# Side-chain recognition at an acidic site on a DUF4240 protein

A surface that mixes carboxylates with aromatic rings makes competing demands on a binder. Acidic groups need polar partners to replace the water they lose, while the rings beside them need close nonpolar cover. The DUF4240 domain-containing protein from Enterobacterales posed this problem for an 84-residue minibinder. All structures and binding effects described here were computed, and none was measured.

Target sequence: MIKNNQLKDGLVFVNEENPSESVMVNFFTWVNLIKGVMVFYGKKTEEEAQTIISNAPLLSIPPKNYFEACLLGHEDEYYWAMVMSHGDRYFEKGFSYTAPDDYFEWESKYIKDHNLEKNTLIFND

Starting binder sequence: SLPFRSERRKKRFFRLVKHFADKVGPGLADEAEDYLFEEDATLQEFVEFLLEKFSENGDAVVSLAKSSEEFRIFLSLLYELEGR

This is the structural model for those sequences.
Amino acid sequence: MIKNNQLKDGLVFVNEENPSESVMVNFFTWVNLIKGVMVFYGKKTEEEAQTIISNAPLLSIPPKNYFEACLLGHEDEYYWAMVMSHGDRYFEKGFSYTAPDDYFEWESKYIKDHNLEKNTLIFND
Amino acid sequence: SLPFRSERRKKRFFRLVKHFADKVGPGLADEAEDYLFEEDATLQEFVEFLLEKFSENGDAVVSLAKSSEEFRIFLSLLYELEGR
């Protein structure tokens, strides 16, 4: 089970090689968006999505530094949800390879409806 | 060729690339940025571009791979993306 005290928003990491650069990771929001995508686009039940999340280290261990935050964000939340739900070739199973046309409208509504943070990653430089 | 899944993904991927680019070759970060955003490269085109630049800077790449686990992870990711 994912513990609530491990799922936090507002995690800030400074690039030690270029200290003017930083990233804020809203990890709780990130995990919850991935869950939402699994259910809405990936056609998982809430219970199925929660089981997948509980078994995925990527979704329970926050990034520890700037590099890990960049690595976490190199694919979008739609990609992570679909791969974890249906595997690397989810697009061969009738799911869209790219985020569907309504994805960002859905995402904005989902964030608002669940009182999540507006952005999952915020880069400052 | 493979497209980026979204413009947000494109920007985020560049953040990862930028972390290493100038260590591989002086000015490579700026060149990569122009190719990706001004010339609107696809994911496949961008990965091929990066790997070509890395081959042109092989001594730096080998040196970084020996000294940086983070760079080895990044390089492994590029080869994985090329193989798609």

In the starting model, the binder's N-terminal loop lay against target Y97 and F104. Its first helix ran past target E75, D76 and E77 to a hydrophobic patch around target F67, which its fifth helix also touched. Each mutant was built on the working design, the best variant up to that point, and compared with it. Substitutions always refer to the binder.

## L77H

L77H, in the fifth helix, left predicted binding essentially unchanged. Leucine had rested against target H74, and histidine kept that contact while also reaching target L71. Elsewhere, binder R5 and S6 lost hydrogen bonds. The starting sequence remained the working design.

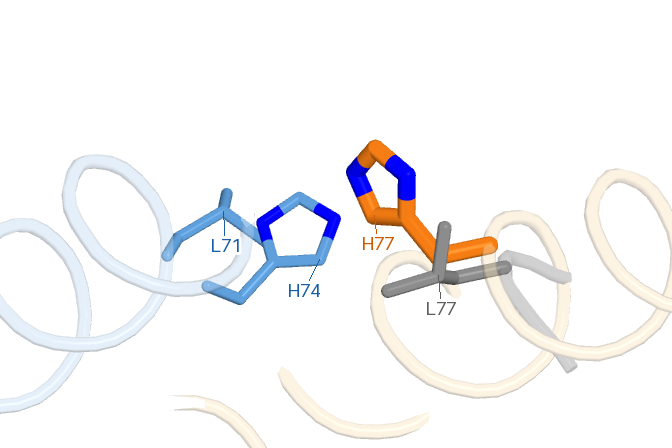
L77H beside target L71 and H74, with the old side chain gray, the new one orange and target residues blue. These views use one predicted model apiece and draw its polar contacts as dashes; the discussion ignores those that don't recur across predictions.

## F13Y

The modelled interface was about as good with F13Y, in the first helix. Either ring only grazed target H74, so the added hydroxyl apparently found no useful partner. The substitution was not kept.

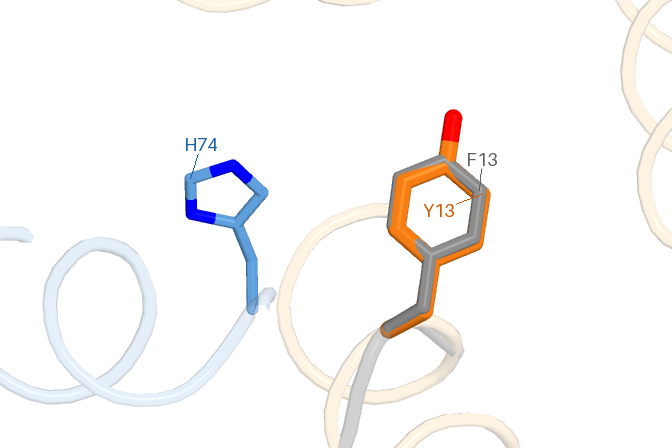
F13Y next to target H74.

## R9Y

R9Y, also in the first helix, was expected to leave affinity much as it was. Arginine had formed a salt bridge with target E75 and a hydrogen bond to the backbone of target H74. Tyrosine lay against both residues without either bond, suggesting that the charge brought little net benefit. The working design did not change.

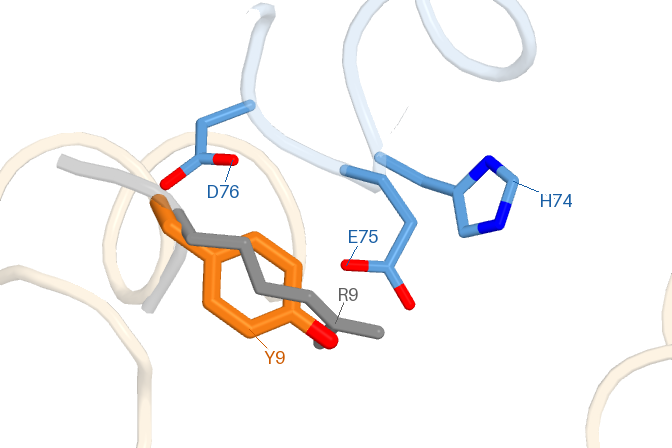
R9Y with target H74, E75 and D76.

## L16V

The first-helix substitution L16V was predicted to weaken binding. Leucine had spanned target F67, C70, L71 and H74, whereas valine reached only C70. The shorter side chain probably left this largely hydrophobic patch underfilled, and leucine was retained.

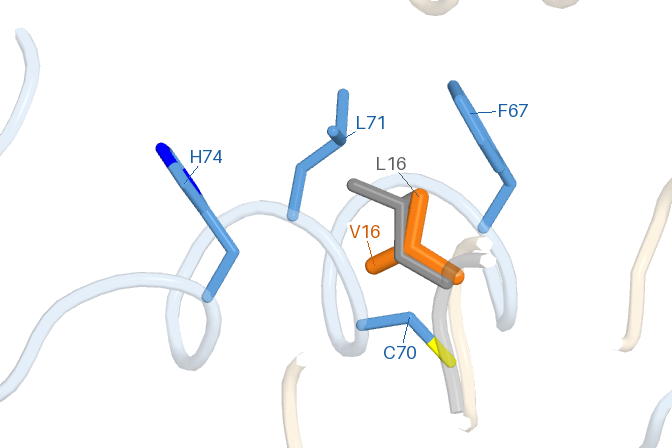
L16V facing target F67, C70, L71 and H74.

## R12K and L81A

The modelled interaction got weaker with R12K in the first helix and L81A in the fifth. Arginine had paired with target E77, hydrogen-bonded to T120 and touched G73 and L121; lysine kept only the G73 contact. Alanine gave up a marginal contact with target E75. Loss of the guanidinium group, which can bridge several partners, was a plausible cause, but the substitutions were not separated. Neither was kept.

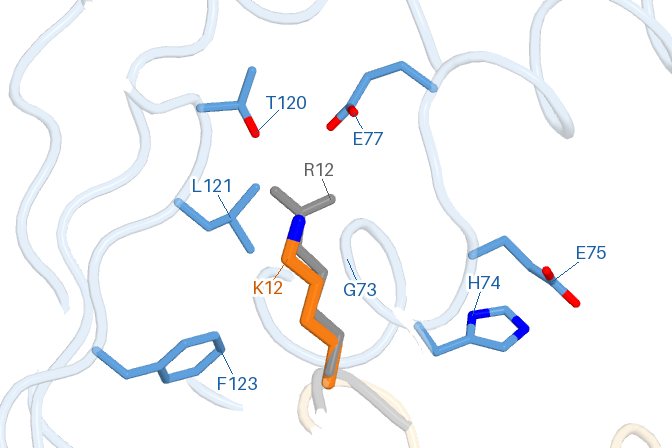
R12K among target G73, E77, T120 and L121.

## R9Q

R9Q was predicted to strengthen binding greatly. Glutamine gave up the salt bridge with target E75 but stayed against E75 and D76 and preserved the hydrogen bond to the target's H74 backbone. Binder R5 gained close contact with target E75, and binder H19 with target Y66.

Tyrosine had removed the same charge without benefit, so the advantage probably lay in a compact, neutral side chain that could still bond to the backbone. This mutant became the working design.

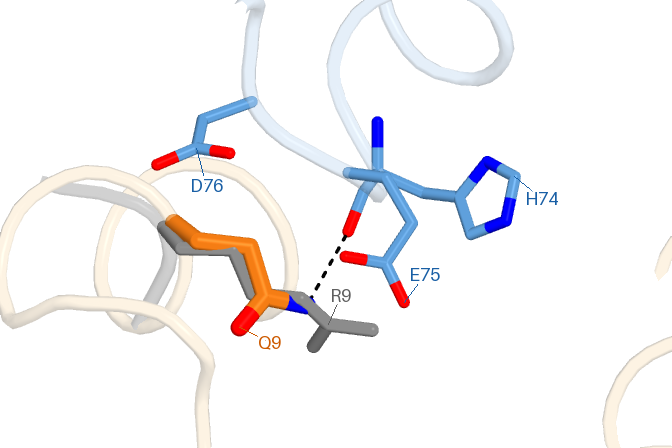
R9Q with target H74, E75 and D76.

## S6V and F20Y

With S6V in the N-terminal loop and F20Y in the first helix, the modelled interface deteriorated sharply. Valine touched target D76 and F104 but could not replace serine's hydrogen bond to D76. Tyrosine, like phenylalanine, met target F67. A nonpolar group against a carboxylate could have been costly, as could a hydroxyl near the hydrophobic patch. Both substitutions were discarded.

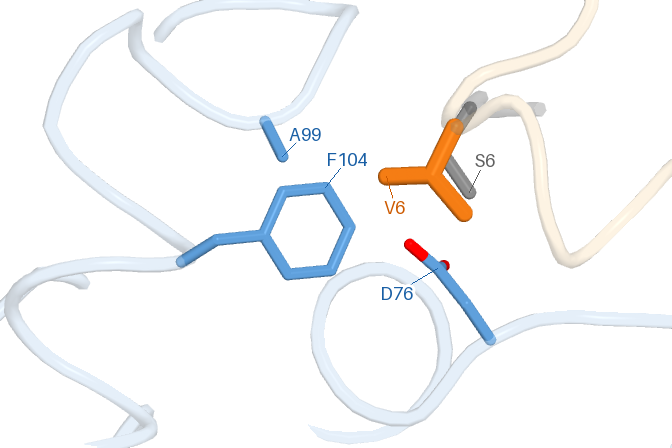
S6V near target D76, A99 and F104.

## S6G and R15P

Combining S6G with R15P was expected to reduce affinity. Glycine lost serine's contacts with target D76 and F104, while proline stayed against target F123 without arginine's salt bridge to D125. Glycine can also loosen a loop, and proline may have strained the first helix, so either could have been responsible. Neither was carried forward.

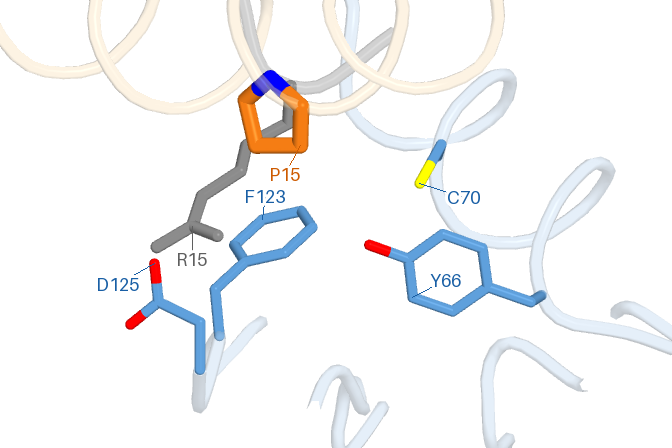
R15P with target F123 and D125.

## R5D

The loop substitution R5D made the modelled interaction weaker. Arginine had paired with target E75, lain against Y79 and Y97, and hydrogen-bonded to Y90. Aspartate instead touched target T98 and A99, bonding to the latter's backbone, and placed its negative charge near target D76. Repulsion probably contributed to the decline, and the mutant was set aside.

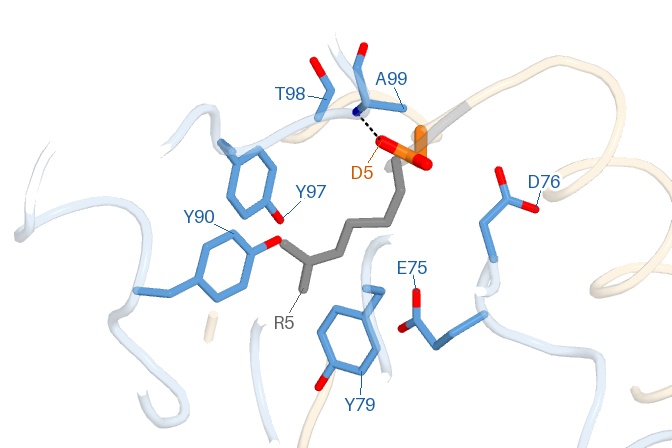
R5D among target E75, D76, Y79, Y90, Y97 and A99.

## R15H and L16I

The adjacent substitutions R15H and L16I were predicted to weaken binding severely. Histidine retained contact with target F123 but lost the salt bridge to D125. Isoleucine touched target C70, L71 and H74 but, like valine earlier, missed F67. That parallel suggested that β-branching suited position 16 poorly, although this mutant alone could not assign the loss. The pair was rejected.

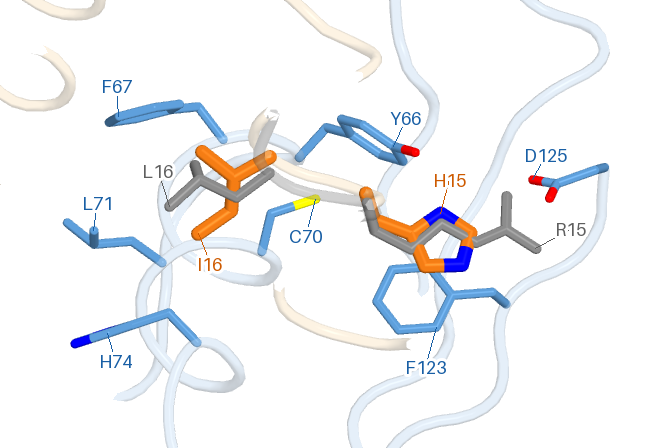
R15H and L16I with target F67, C70, L71, F123 and D125.

## R5Q and H19I

The modelled interface improved with R5Q and H19I. In the loop, glutamine gave up the salt bridge to target E75, lay against D76 and Y79, and hydrogen-bonded to the target's Y97 backbone. In the first helix, isoleucine kept histidine's contacts with target Y66 and F67 and added C70. Binder Q9 also gained a hydrogen bond to target E75.

Fuller nonpolar cover of the patch and a neutral amide beside the acids were both plausible contributors, though neither was isolated. Both substitutions joined R9Q in the working design.

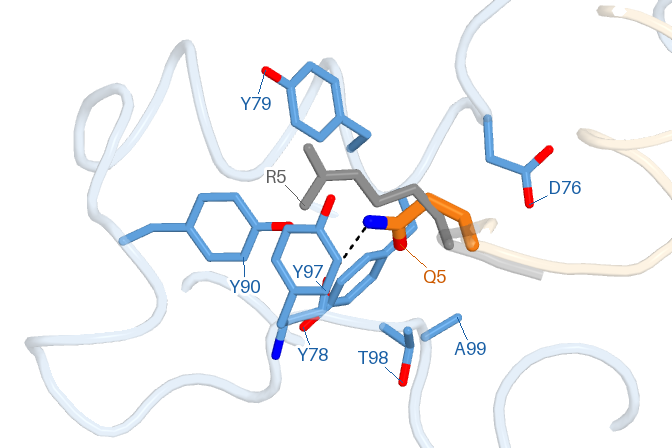
R5Q among target D76, Y79, Y90 and Y97.

## E70Q

Predicted affinity hardly moved with E70Q, in the fifth helix. Glutamate and glutamine both leaned on target F67, a contact that apparently did not depend on charge. Binder Q5 gained a hydrogen bond to target Y90 without evident benefit, and the substitution was not adopted.

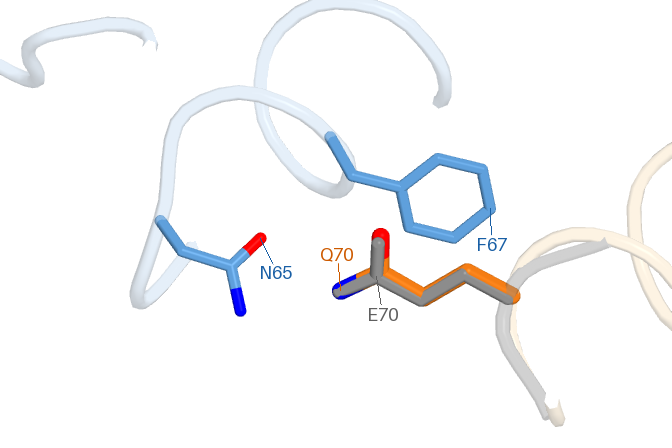
E70Q beside target N65 and F67.

## S6H

S6H left the modelled interaction about as strong as before. Histidine preserved both the hydrogen bond to target D76 and the contact with F104, suggesting that this loop position had room for a larger polar group. Serine stayed in the working design.

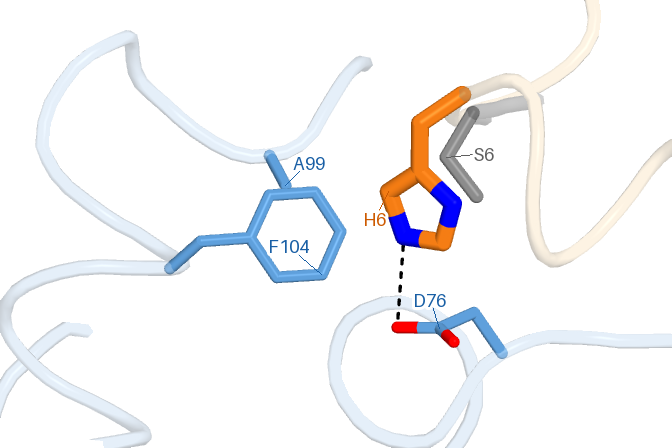
S6H near target D76, A99 and F104.

## F20V

F20V was predicted neither to strengthen nor to weaken binding appreciably. Valine lost the ring's contact with target F67 and found no lasting replacement, while binder I73 gained contact with target L71. The ring seemed dispensable, perhaps because binder L16 and I19 also covered F67. The mutant was not taken forward.

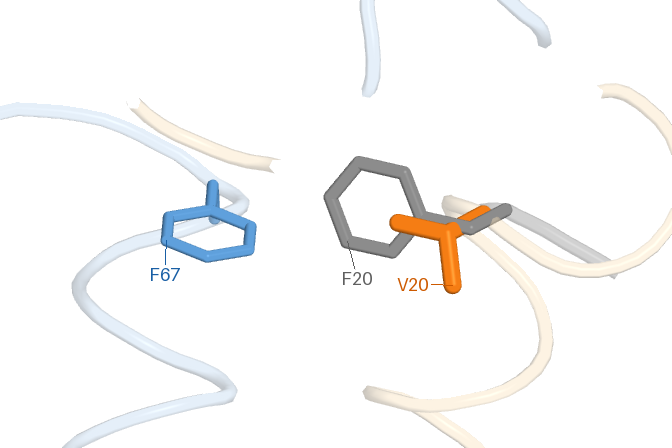
F20V opposite target F67.

## Q5S and R15H

The modelled interface held steady with Q5S and R15H. Serine touched target T98 and hydrogen-bonded to D76, while binder S6 and R8 lost their bonds to that aspartate. Histidine again kept target F123 and lost D125, which pointed toward L16I as the likelier source of the earlier severe loss. Neither substitution was retained.

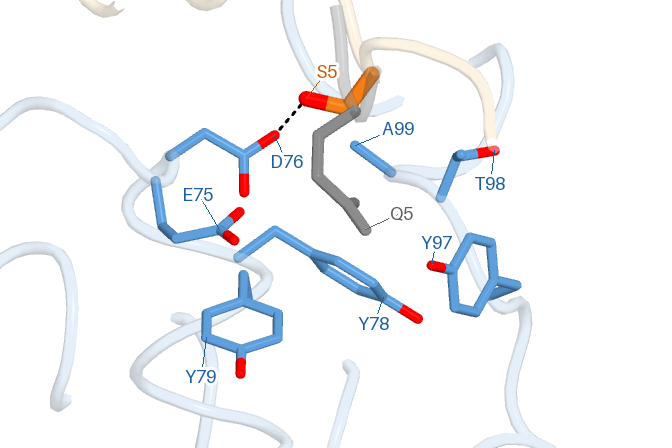
Q5S among target D76, Y79, Y97 and T98.

## Q5P

Little change in affinity was expected from Q5P. Proline touched target T98 in place of glutamine's contacts with D76, Y79 and Y97, and binder P3, S6 and R8 lost contacts too. Gains elsewhere, including a hydrogen bond from binder Q9 to the backbone of target G73, may have compensated. Glutamine was kept.

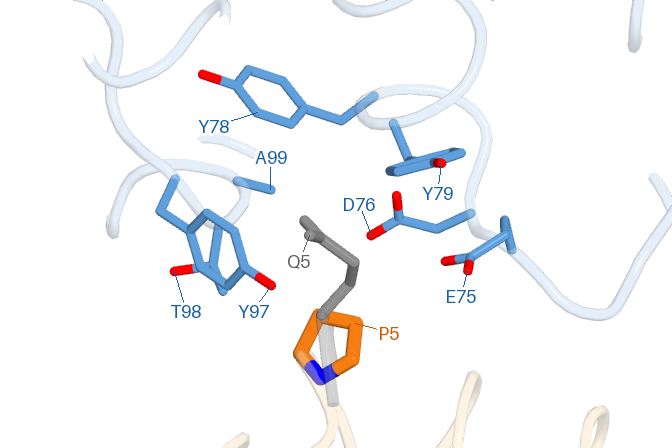
Q5P among target D76, Y79, Y97 and T98.

## S6F and K23Y

Together, S6F and K23Y were predicted to weaken binding. Phenylalanine spread across target D76, A99, Y103 and F104 but forfeited the hydrogen bond to D76. In the first helix, tyrosine replaced lysine's salt bridge to target E17 with a hydrogen bond. The broader contact apparently failed to offset one or both polar losses, and the pair was dropped.

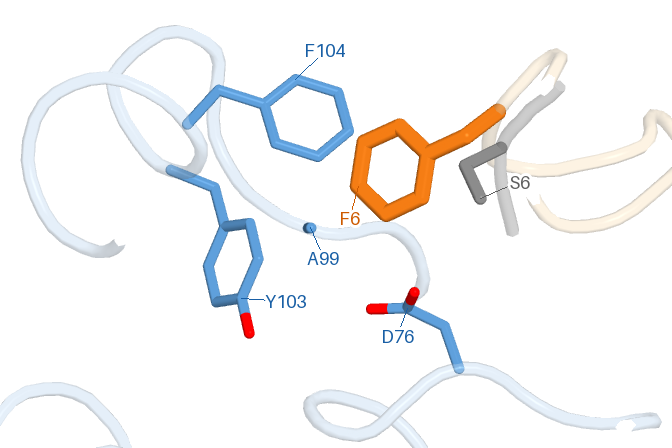
S6F with target D76, A99, Y103 and F104.

## R15H and E70Q

Pairing R15H with E70Q made no clear difference to the modelled interaction. Histidine still met target F123, and glutamine still met target F67. The salt bridge to target D125 again appeared expendable, possibly because water competes well for such ion pairs. The working design stayed as it was.

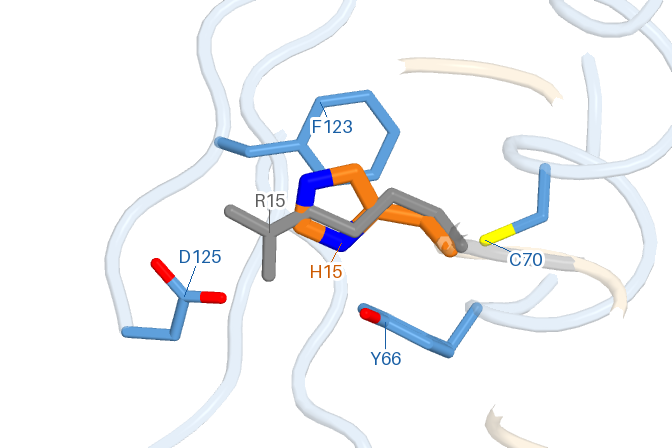
R15H with target F123 and D125.

## I19L

I19L was expected to preserve affinity at about the same level. Leucine touched target Y66, F67 and C70 just as isoleucine had, so position 19 seemed less sensitive to branching than position 16. Isoleucine was retained.

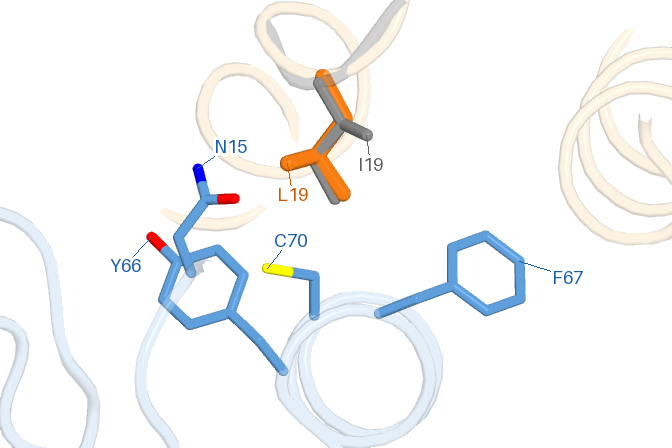
I19L against target Y66, F67 and C70.

## The resulting design

The best design carried R5Q, R9Q and H19I. It was predicted to bind far more strongly than the starting sequence, and its interface was modelled with confidence.

Final binder sequence: SLPFQSERQKKRFFRLVKIFADKVGPGLADEAEDYLFEEDATLQEFVEFLLEKFSENGDAVVSLAKSSEEFRIFLSLLYELEGR

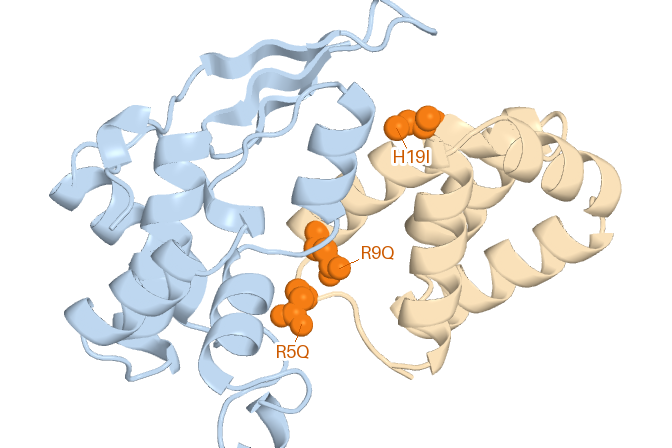
The final complex, with the target pale blue, the binder pale orange and the side chains of R5Q, R9Q and H19I as orange spheres.

## What the target asked of a binder

Along the target's acidic stretch, the predictions favored well-placed hydrogen bonds over simply matching each acid with a positive charge. The clearest preference was for glutamine at binder position 9, bonded to target E75 and the H74 backbone. Binder position 6 accepted serine or histidine, both able to bond to target D76, and position 5 accepted glutamine, serine or proline. Binder R8 and R12 supplied salt bridges to target E77, although R8 was never varied and R12 was changed only in a pair.

On the hydrophobic patch around target F67, the predictions favored leucine at binder position 16 and an aliphatic residue, isoleucine or leucine, at 19. The ring of binder F20 and the charges of binder R15 and E70 appeared to matter little.

The models argued against an acid at binder position 5 and β-branching at 16. Less certainly, because the evidence came from paired substitutions, they also disfavored lysine at 12, proline at 15, tyrosine at 20 or 23, and any side chain at 6 that could not donate a hydrogen bond.